# Mutating a minibinder against a bacterial DUF6538 domain

An arginine on one strand of the target, a bacterial DUF6538 domain-containing protein, meets its 91-residue minibinder in two ways: through backbone hydrogen bonds and through side-chain packing. All structures and outcomes here come from prediction, and none from laboratory measurement.

Target sequence: MSKMGRLVRGGNVYYHRASIPADIKDSYPKSEKTFSLKTRDYREAVKLVRVAAVEVDLKFEEHRRKIAGQRLVQQARAVVEAEQRATKT

Starting binder: SLKLKKKKIKKKIKEVLEEYGLLEYFTIEDKEDSITLSYGEDIHIYVYQDEDDKVVVGLSMPLDGDEEPPDDDIYKLNADIERAVYKVLNQ

That arginine is Arg9. The site also includes the target's strand residues Val8, Tyr15, Arg17 and Thr34, and its helical Tyr42 and Arg50. Every mutation below is in the binder, and each design is built on and compared with the best design so far.

## Design 1: Gly58→Glu

Gly58, in binder strand 4, only grazes target Val8, Arg9 and Gly10. What does a long, acidic side chain do here?

Result: The mutation is predicted to be strongly deleterious and is dropped. The binder no longer has a reliable docked position, probably because the strands approach too closely to admit glutamate.

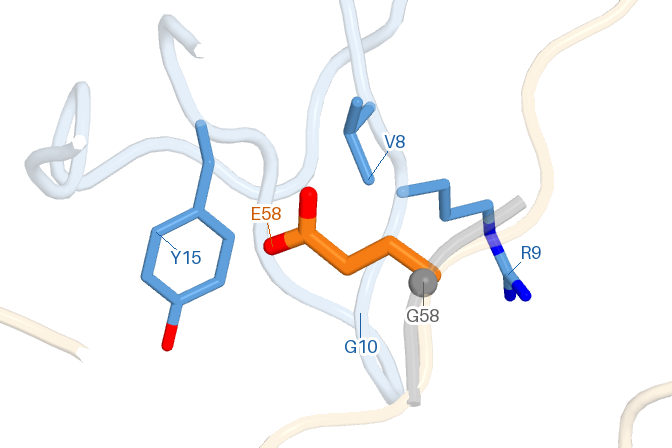
Gly58→Glu overlaid on the starting pose near target Val8, Arg9, Gly10 and Tyr15, with the old residue gray, the new one orange and target residues blue. Each close-up shows one of several predicted models, with close polar atoms joined by dashes; the discussion ignores those that don't recur across predictions.

## Design 2: Leu63→Asp

Leu63, in a binder loop, rests against target Leu7, and its backbone hydrogen-bonds to target Arg50. How does aspartate compare?

Result: It is expected to help and is carried forward. Asp63 keeps both contacts and adds a hydrogen bond to the backbone of target Arg6, although binder Tyr46 leaves target Met4. A short polar group may suit this exposed backbone better than leucine does.

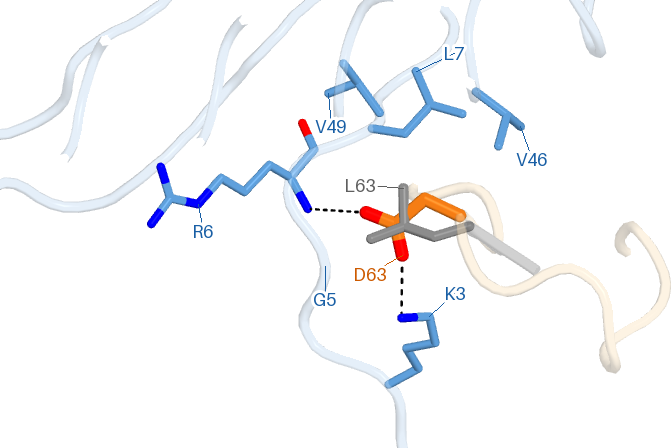
Leu63→Asp near target Gly5, Arg6 and Leu7.

## Design 3: Tyr48→Phe

Tyr48, in binder strand 3, now lies against target Val8 and Thr34. What happens without its hydroxyl?

Result: The design ranks much higher and becomes the best design so far. Phe48 adds packing against target Tyr15, and binder Lys31 regains a hydrogen bond to target Ser19. The ring likely settles better into this largely nonpolar patch with no hydroxyl to accommodate.

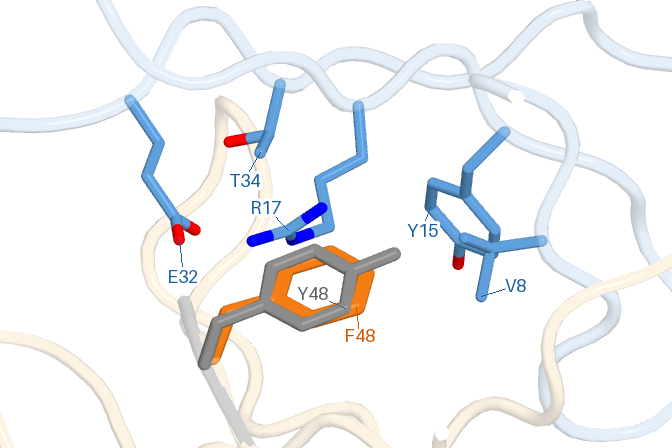
Tyr48→Phe among target Val8, Tyr15, Arg17 and Thr34.

## Design 4: Pro62→Met

The backbone of binder loop residue Pro62 hydrogen-bonds to target Tyr42. Does a flexible side chain change matters?

Result: The mutation is predicted to be neutral, so proline stays. Met62 keeps the bond, which needs no particular side chain, and the backbone of binder Gly65 also reaches that tyrosine.

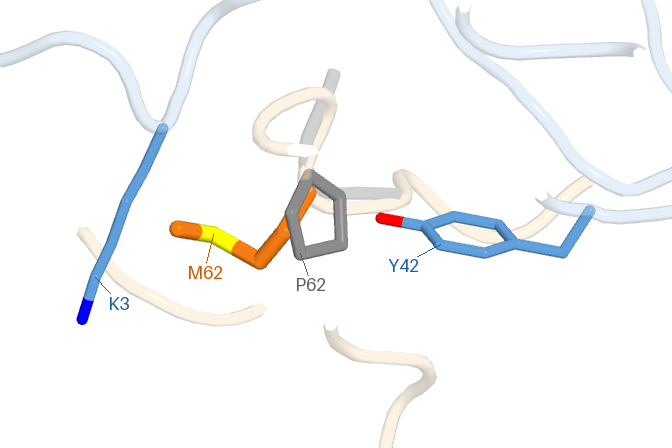
Pro62→Met near target Lys3 and Tyr42.

## Design 5: Leu59→Glu

Leu59, in binder strand 4, pairs backbone to backbone with target Arg9. What follows from placing a negative charge here?

Result: This design is predicted to bind worse and is set aside. Yet Glu59 keeps the pairing, and both it and binder Glu68 form salt bridges with that arginine. The contacts do not explain the decline; losing a nonpolar side chain may cost more than the bridges return.

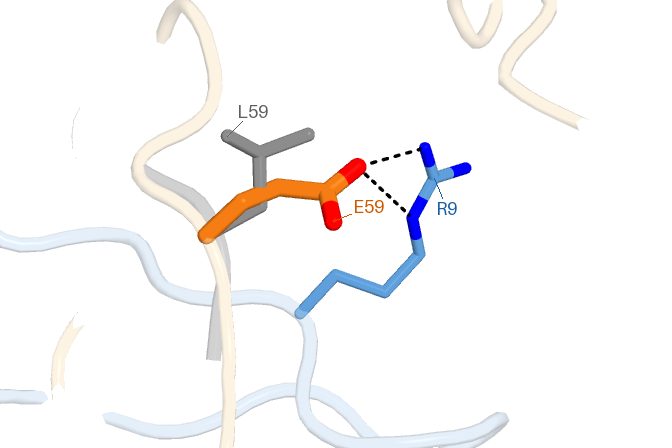
Leu59→Glu beside target Arg9.

## Design 6: Tyr46→Phe + Met61→Leu

Tyr46, in binder strand 3, touches target Val8 and Arg17 and hydrogen-bonds to the latter. Loop residue Met61 pairs with the backbone of target Leu7 and nestles among target Leu7, Arg9, Tyr14 and Tyr42. How do two conservative swaps fare?

Result: The pair ranks about level and is not kept. Leu61 reproduces methionine's contacts, while Phe46 loses the hydrogen bond but reaches target Met4. That bond appears dispensable, though the mutations could offset each other.

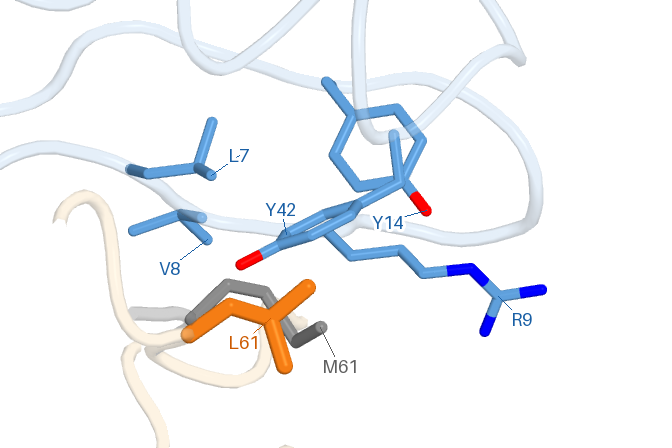
Met61→Leu among target Leu7, Arg9, Tyr14 and Tyr42.

## Design 7: Phe48→Tyr + Pro62→Val

Binder Phe48 sits against target Val8, Tyr15 and Thr34, while Pro62 bonds through its backbone to target Tyr42. What do tyrosine and valine do together?

Result: The design is far inferior by the score and is discarded. Val62 keeps the backbone bond, but Tyr48 loses contact with target Tyr15. Design 3 makes the hydroxyl the likely cause, although valine may contribute.

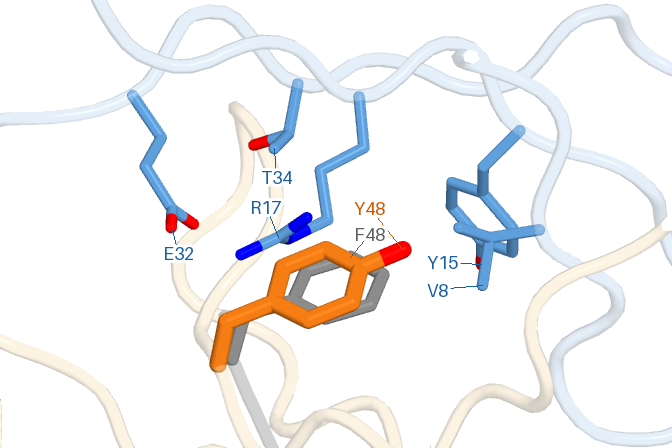
Phe48→Tyr among target Val8, Tyr15, Arg17 and Thr34.

## Design 8: Leu59→Met

Binder Leu59 holds target Arg9 through its backbone. How does another nonpolar residue compare?

Result: The ranking hardly moves, and leucine remains. Met59 preserves the pairing. Taken with design 5, this suggests that the position prefers a nonpolar side chain to an acidic one.

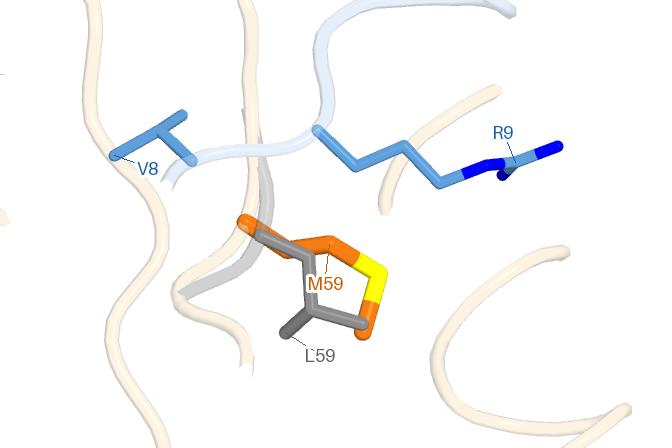
Leu59→Met near target Val8 and Arg9.

## Design 9: Gln49→Met

Gln49, in binder strand 3, makes a backbone hydrogen bond to target Thr34. Does its polar side chain matter?

Result: Methionine is expected neither to help nor to hurt and is not adopted. The bond survives, probably because it involves the binder's main chain, though binder Met61 slips away from target Tyr14.

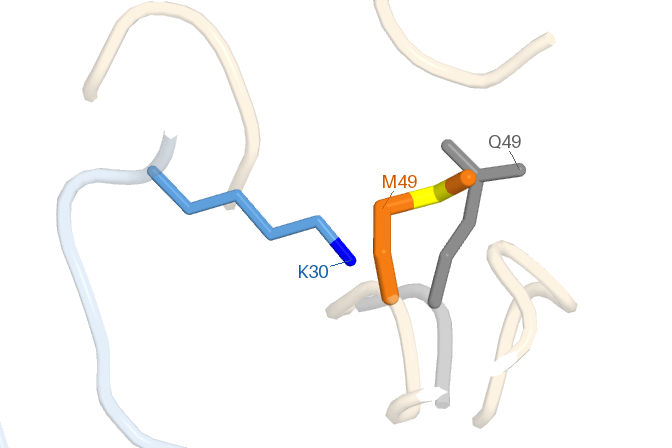
Gln49→Met near target Lys30.

## Design 10: Met61→Asp

Binder Met61 lies among target Leu7, Arg9, Tyr14 and Tyr42. What does a short acid do there?

Result: The change is predicted to be neutral, and methionine stays. Asp61 keeps the backbone pairing with target Leu7 and hydrogen-bonds to target Tyr42, but stops packing against target Arg9 and Tyr14. The binder loop also trades backbone bonds to target Tyr42 and Arg50 for bonds to target Gly5 and Arg6, so gains may balance losses.

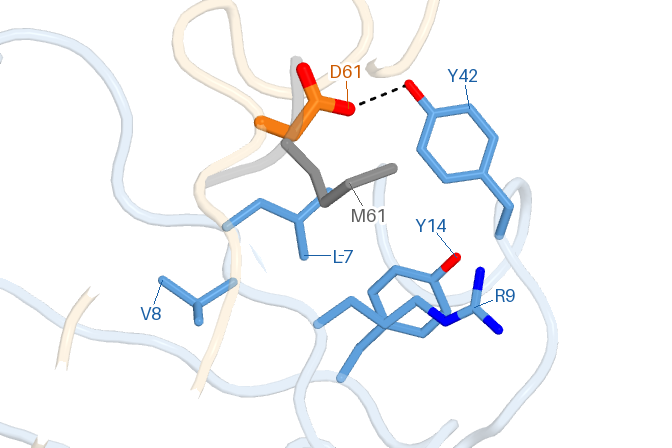
Met61→Asp among target Leu7, Arg9, Tyr14 and Tyr42.

## Design 11: His44→Val + Met61→Leu

His44, in binder strand 3, has no lasting target contact at this stage, while Met61 lies among target Leu7, Arg9, Tyr14 and Tyr42. How does this combination fare?

Result: It ranks lower and is dropped. Leu61 keeps methionine's contacts and Val44 makes no steady ones, leaving the decline unexplained. Leucine was tolerated in design 6, so suspicion falls on valine, which is never tested alone.

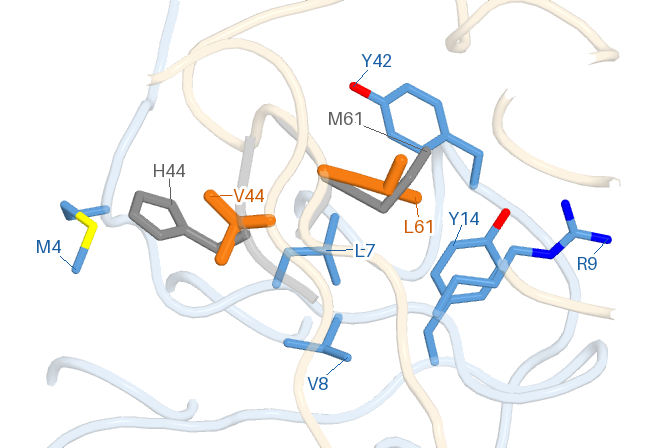
His44→Val + Met61→Leu near target Met4, Leu7, Arg9, Tyr14 and Tyr42.

## Design 12: Ser60→Asp

Ser60, in binder strand 4, just brushes target Leu7 and Val8. Does a charge register here?

Result: The design is comparable by the score, so serine stays. Asp60 only skims target Gly5 and Leu7, perhaps too lightly to matter. Elsewhere, binder Phe48 reaches target Arg17, and binder Lys31 loses its bonds to target Ser19 and Glu32.

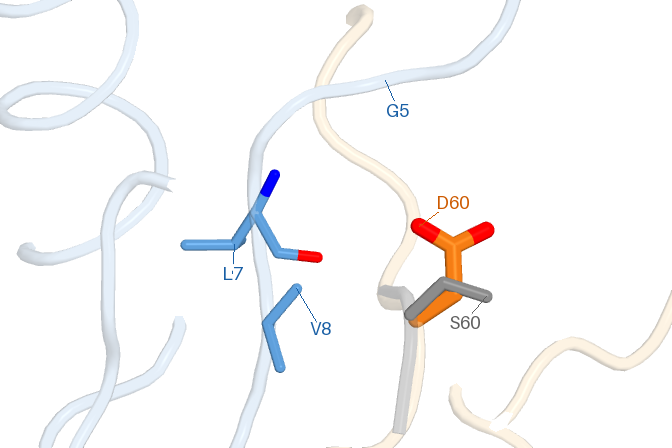
Ser60→Asp near target Gly5, Leu7 and Val8.

## Design 13: Gln49→Asp

Binder Gln49 bonds to target Thr34 through its backbone. What is the effect of an acid here?

Result: Predicted binding is essentially unchanged, and glutamine is retained. Asp49 makes the same bond, as methionine did, suggesting that the side chain matters little.

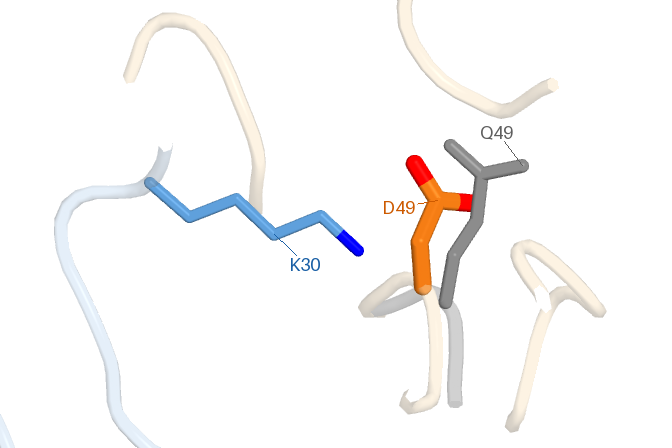
Gln49→Asp near target Lys30.

## Design 14: Asp33→His

Asp33, in a binder loop, hydrogen-bonds to both the side chain and backbone of target Ser31. How does histidine compare?

Result: The mutation is expected to hurt and is not kept. His33 loses both bonds and leans on target Lys30 instead, while binder Lys31 loses its bond to target Ser19. The compact carboxylate probably grips this target loop in a way the ring cannot.

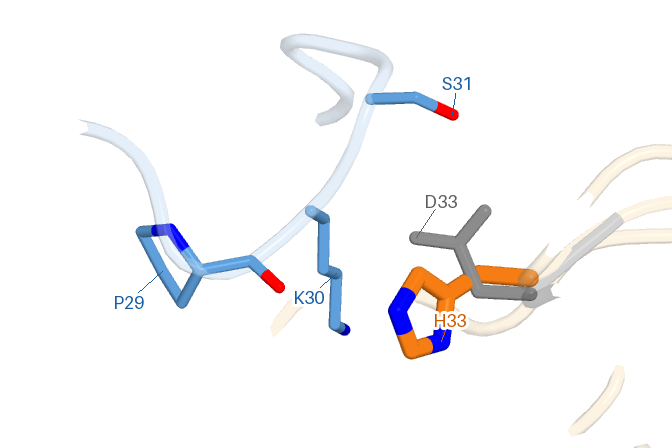
Asp33→His near target Pro29, Lys30 and Ser31.

## Design 15: Asp53→Tyr + Asp64→Thr

Asp53, in binder strand 4, forms a salt bridge with target Lys30, while loop residue Asp64 scarcely reaches target Tyr42 and Arg50. What happens when both charges go?

Result: The pair is predicted to be neutral and is left behind. Tyr53 packs against the lysine, and Thr64 stays peripheral. That packing, or a new salt bridge from binder Glu68 to target Arg9, may make up for the lost bridge.

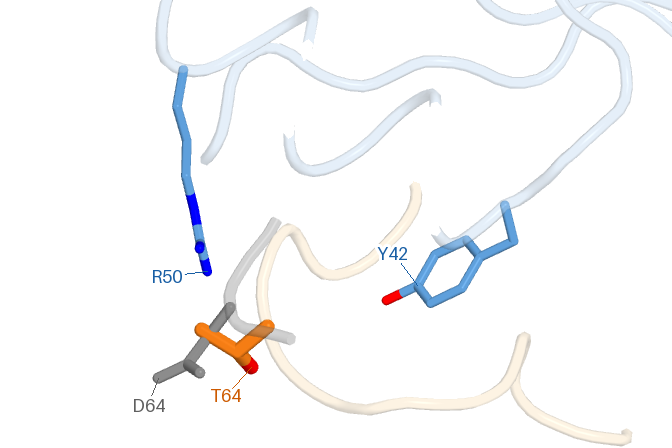
Asp64→Thr near target Tyr42 and Arg50.

## Design 16: Tyr46→Val + Glu67→Tyr

Binder Tyr46 touches target Val8 and Arg17, hydrogen-bonding to the arginine, while loop residue Glu67 makes only glancing contact with target Tyr42. What comes of removing one ring and adding another?

Result: The design is predicted to bind better and is kept. Val46 touches only target Arg17, which now also meets binder Ser34 and Phe48, and Tyr67 packs against target Tyr42. Binder Lys31 loses its bonds to target Ser19 and Glu32. Extra room around the arginine and the new aromatic contact could each help, but neither mutation is tested alone.

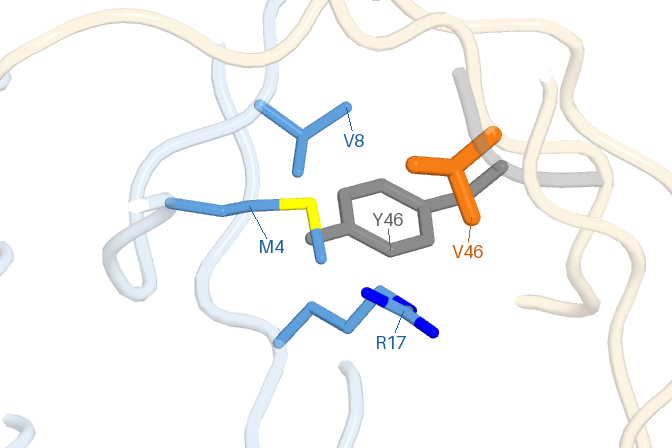
Tyr46→Val near target Met4, Val8 and Arg17.

## The resulting binder

Design 16 is the best overall, carrying Tyr46→Val + Tyr48→Phe + Leu63→Asp + Glu67→Tyr. It ranks far above the start, and its interface is predicted with confidence.

Final binder: SLKLKKKKIKKKIKEVLEEYGLLEYFTIEDKEDSITLSYGEDIHIVVFQDEDDKVVVGLSMPDDGDYEPPDDDIYKLNADIERAVYKVLNQ

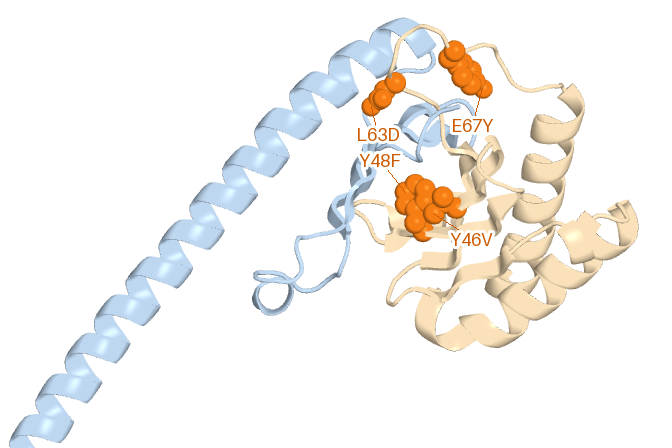
The final complex, with the target pale blue, the binder pale orange and the side chains that differ from the start as orange spheres.

## What this target wants from a binder

The predictions favor close backbone pairing, with binder positions 59 and 61 against target Arg9 and Leu7. They favor keeping glycine at 58 and a nonpolar residue at 59, while 61 is more permissive.

The clearest predicted gain is phenylalanine at binder position 48, facing target Val8, Tyr15 and Thr34. Aspartate is favored at 33, bonding to target Ser31, and at 63, beside the target's Arg6 loop. Valine at 46 and tyrosine at 67, against target Arg17 and Tyr42 respectively, are supported only as a pair. Binder positions 49, 60 and 62 tolerate the single substitutions tried.

The predictions argue against glutamate at binder position 58 or 59, tyrosine at 48, histidine at 33 and, less certainly, valine at 44. Even on this arginine-rich surface, an added salt bridge does not guarantee better predicted binding.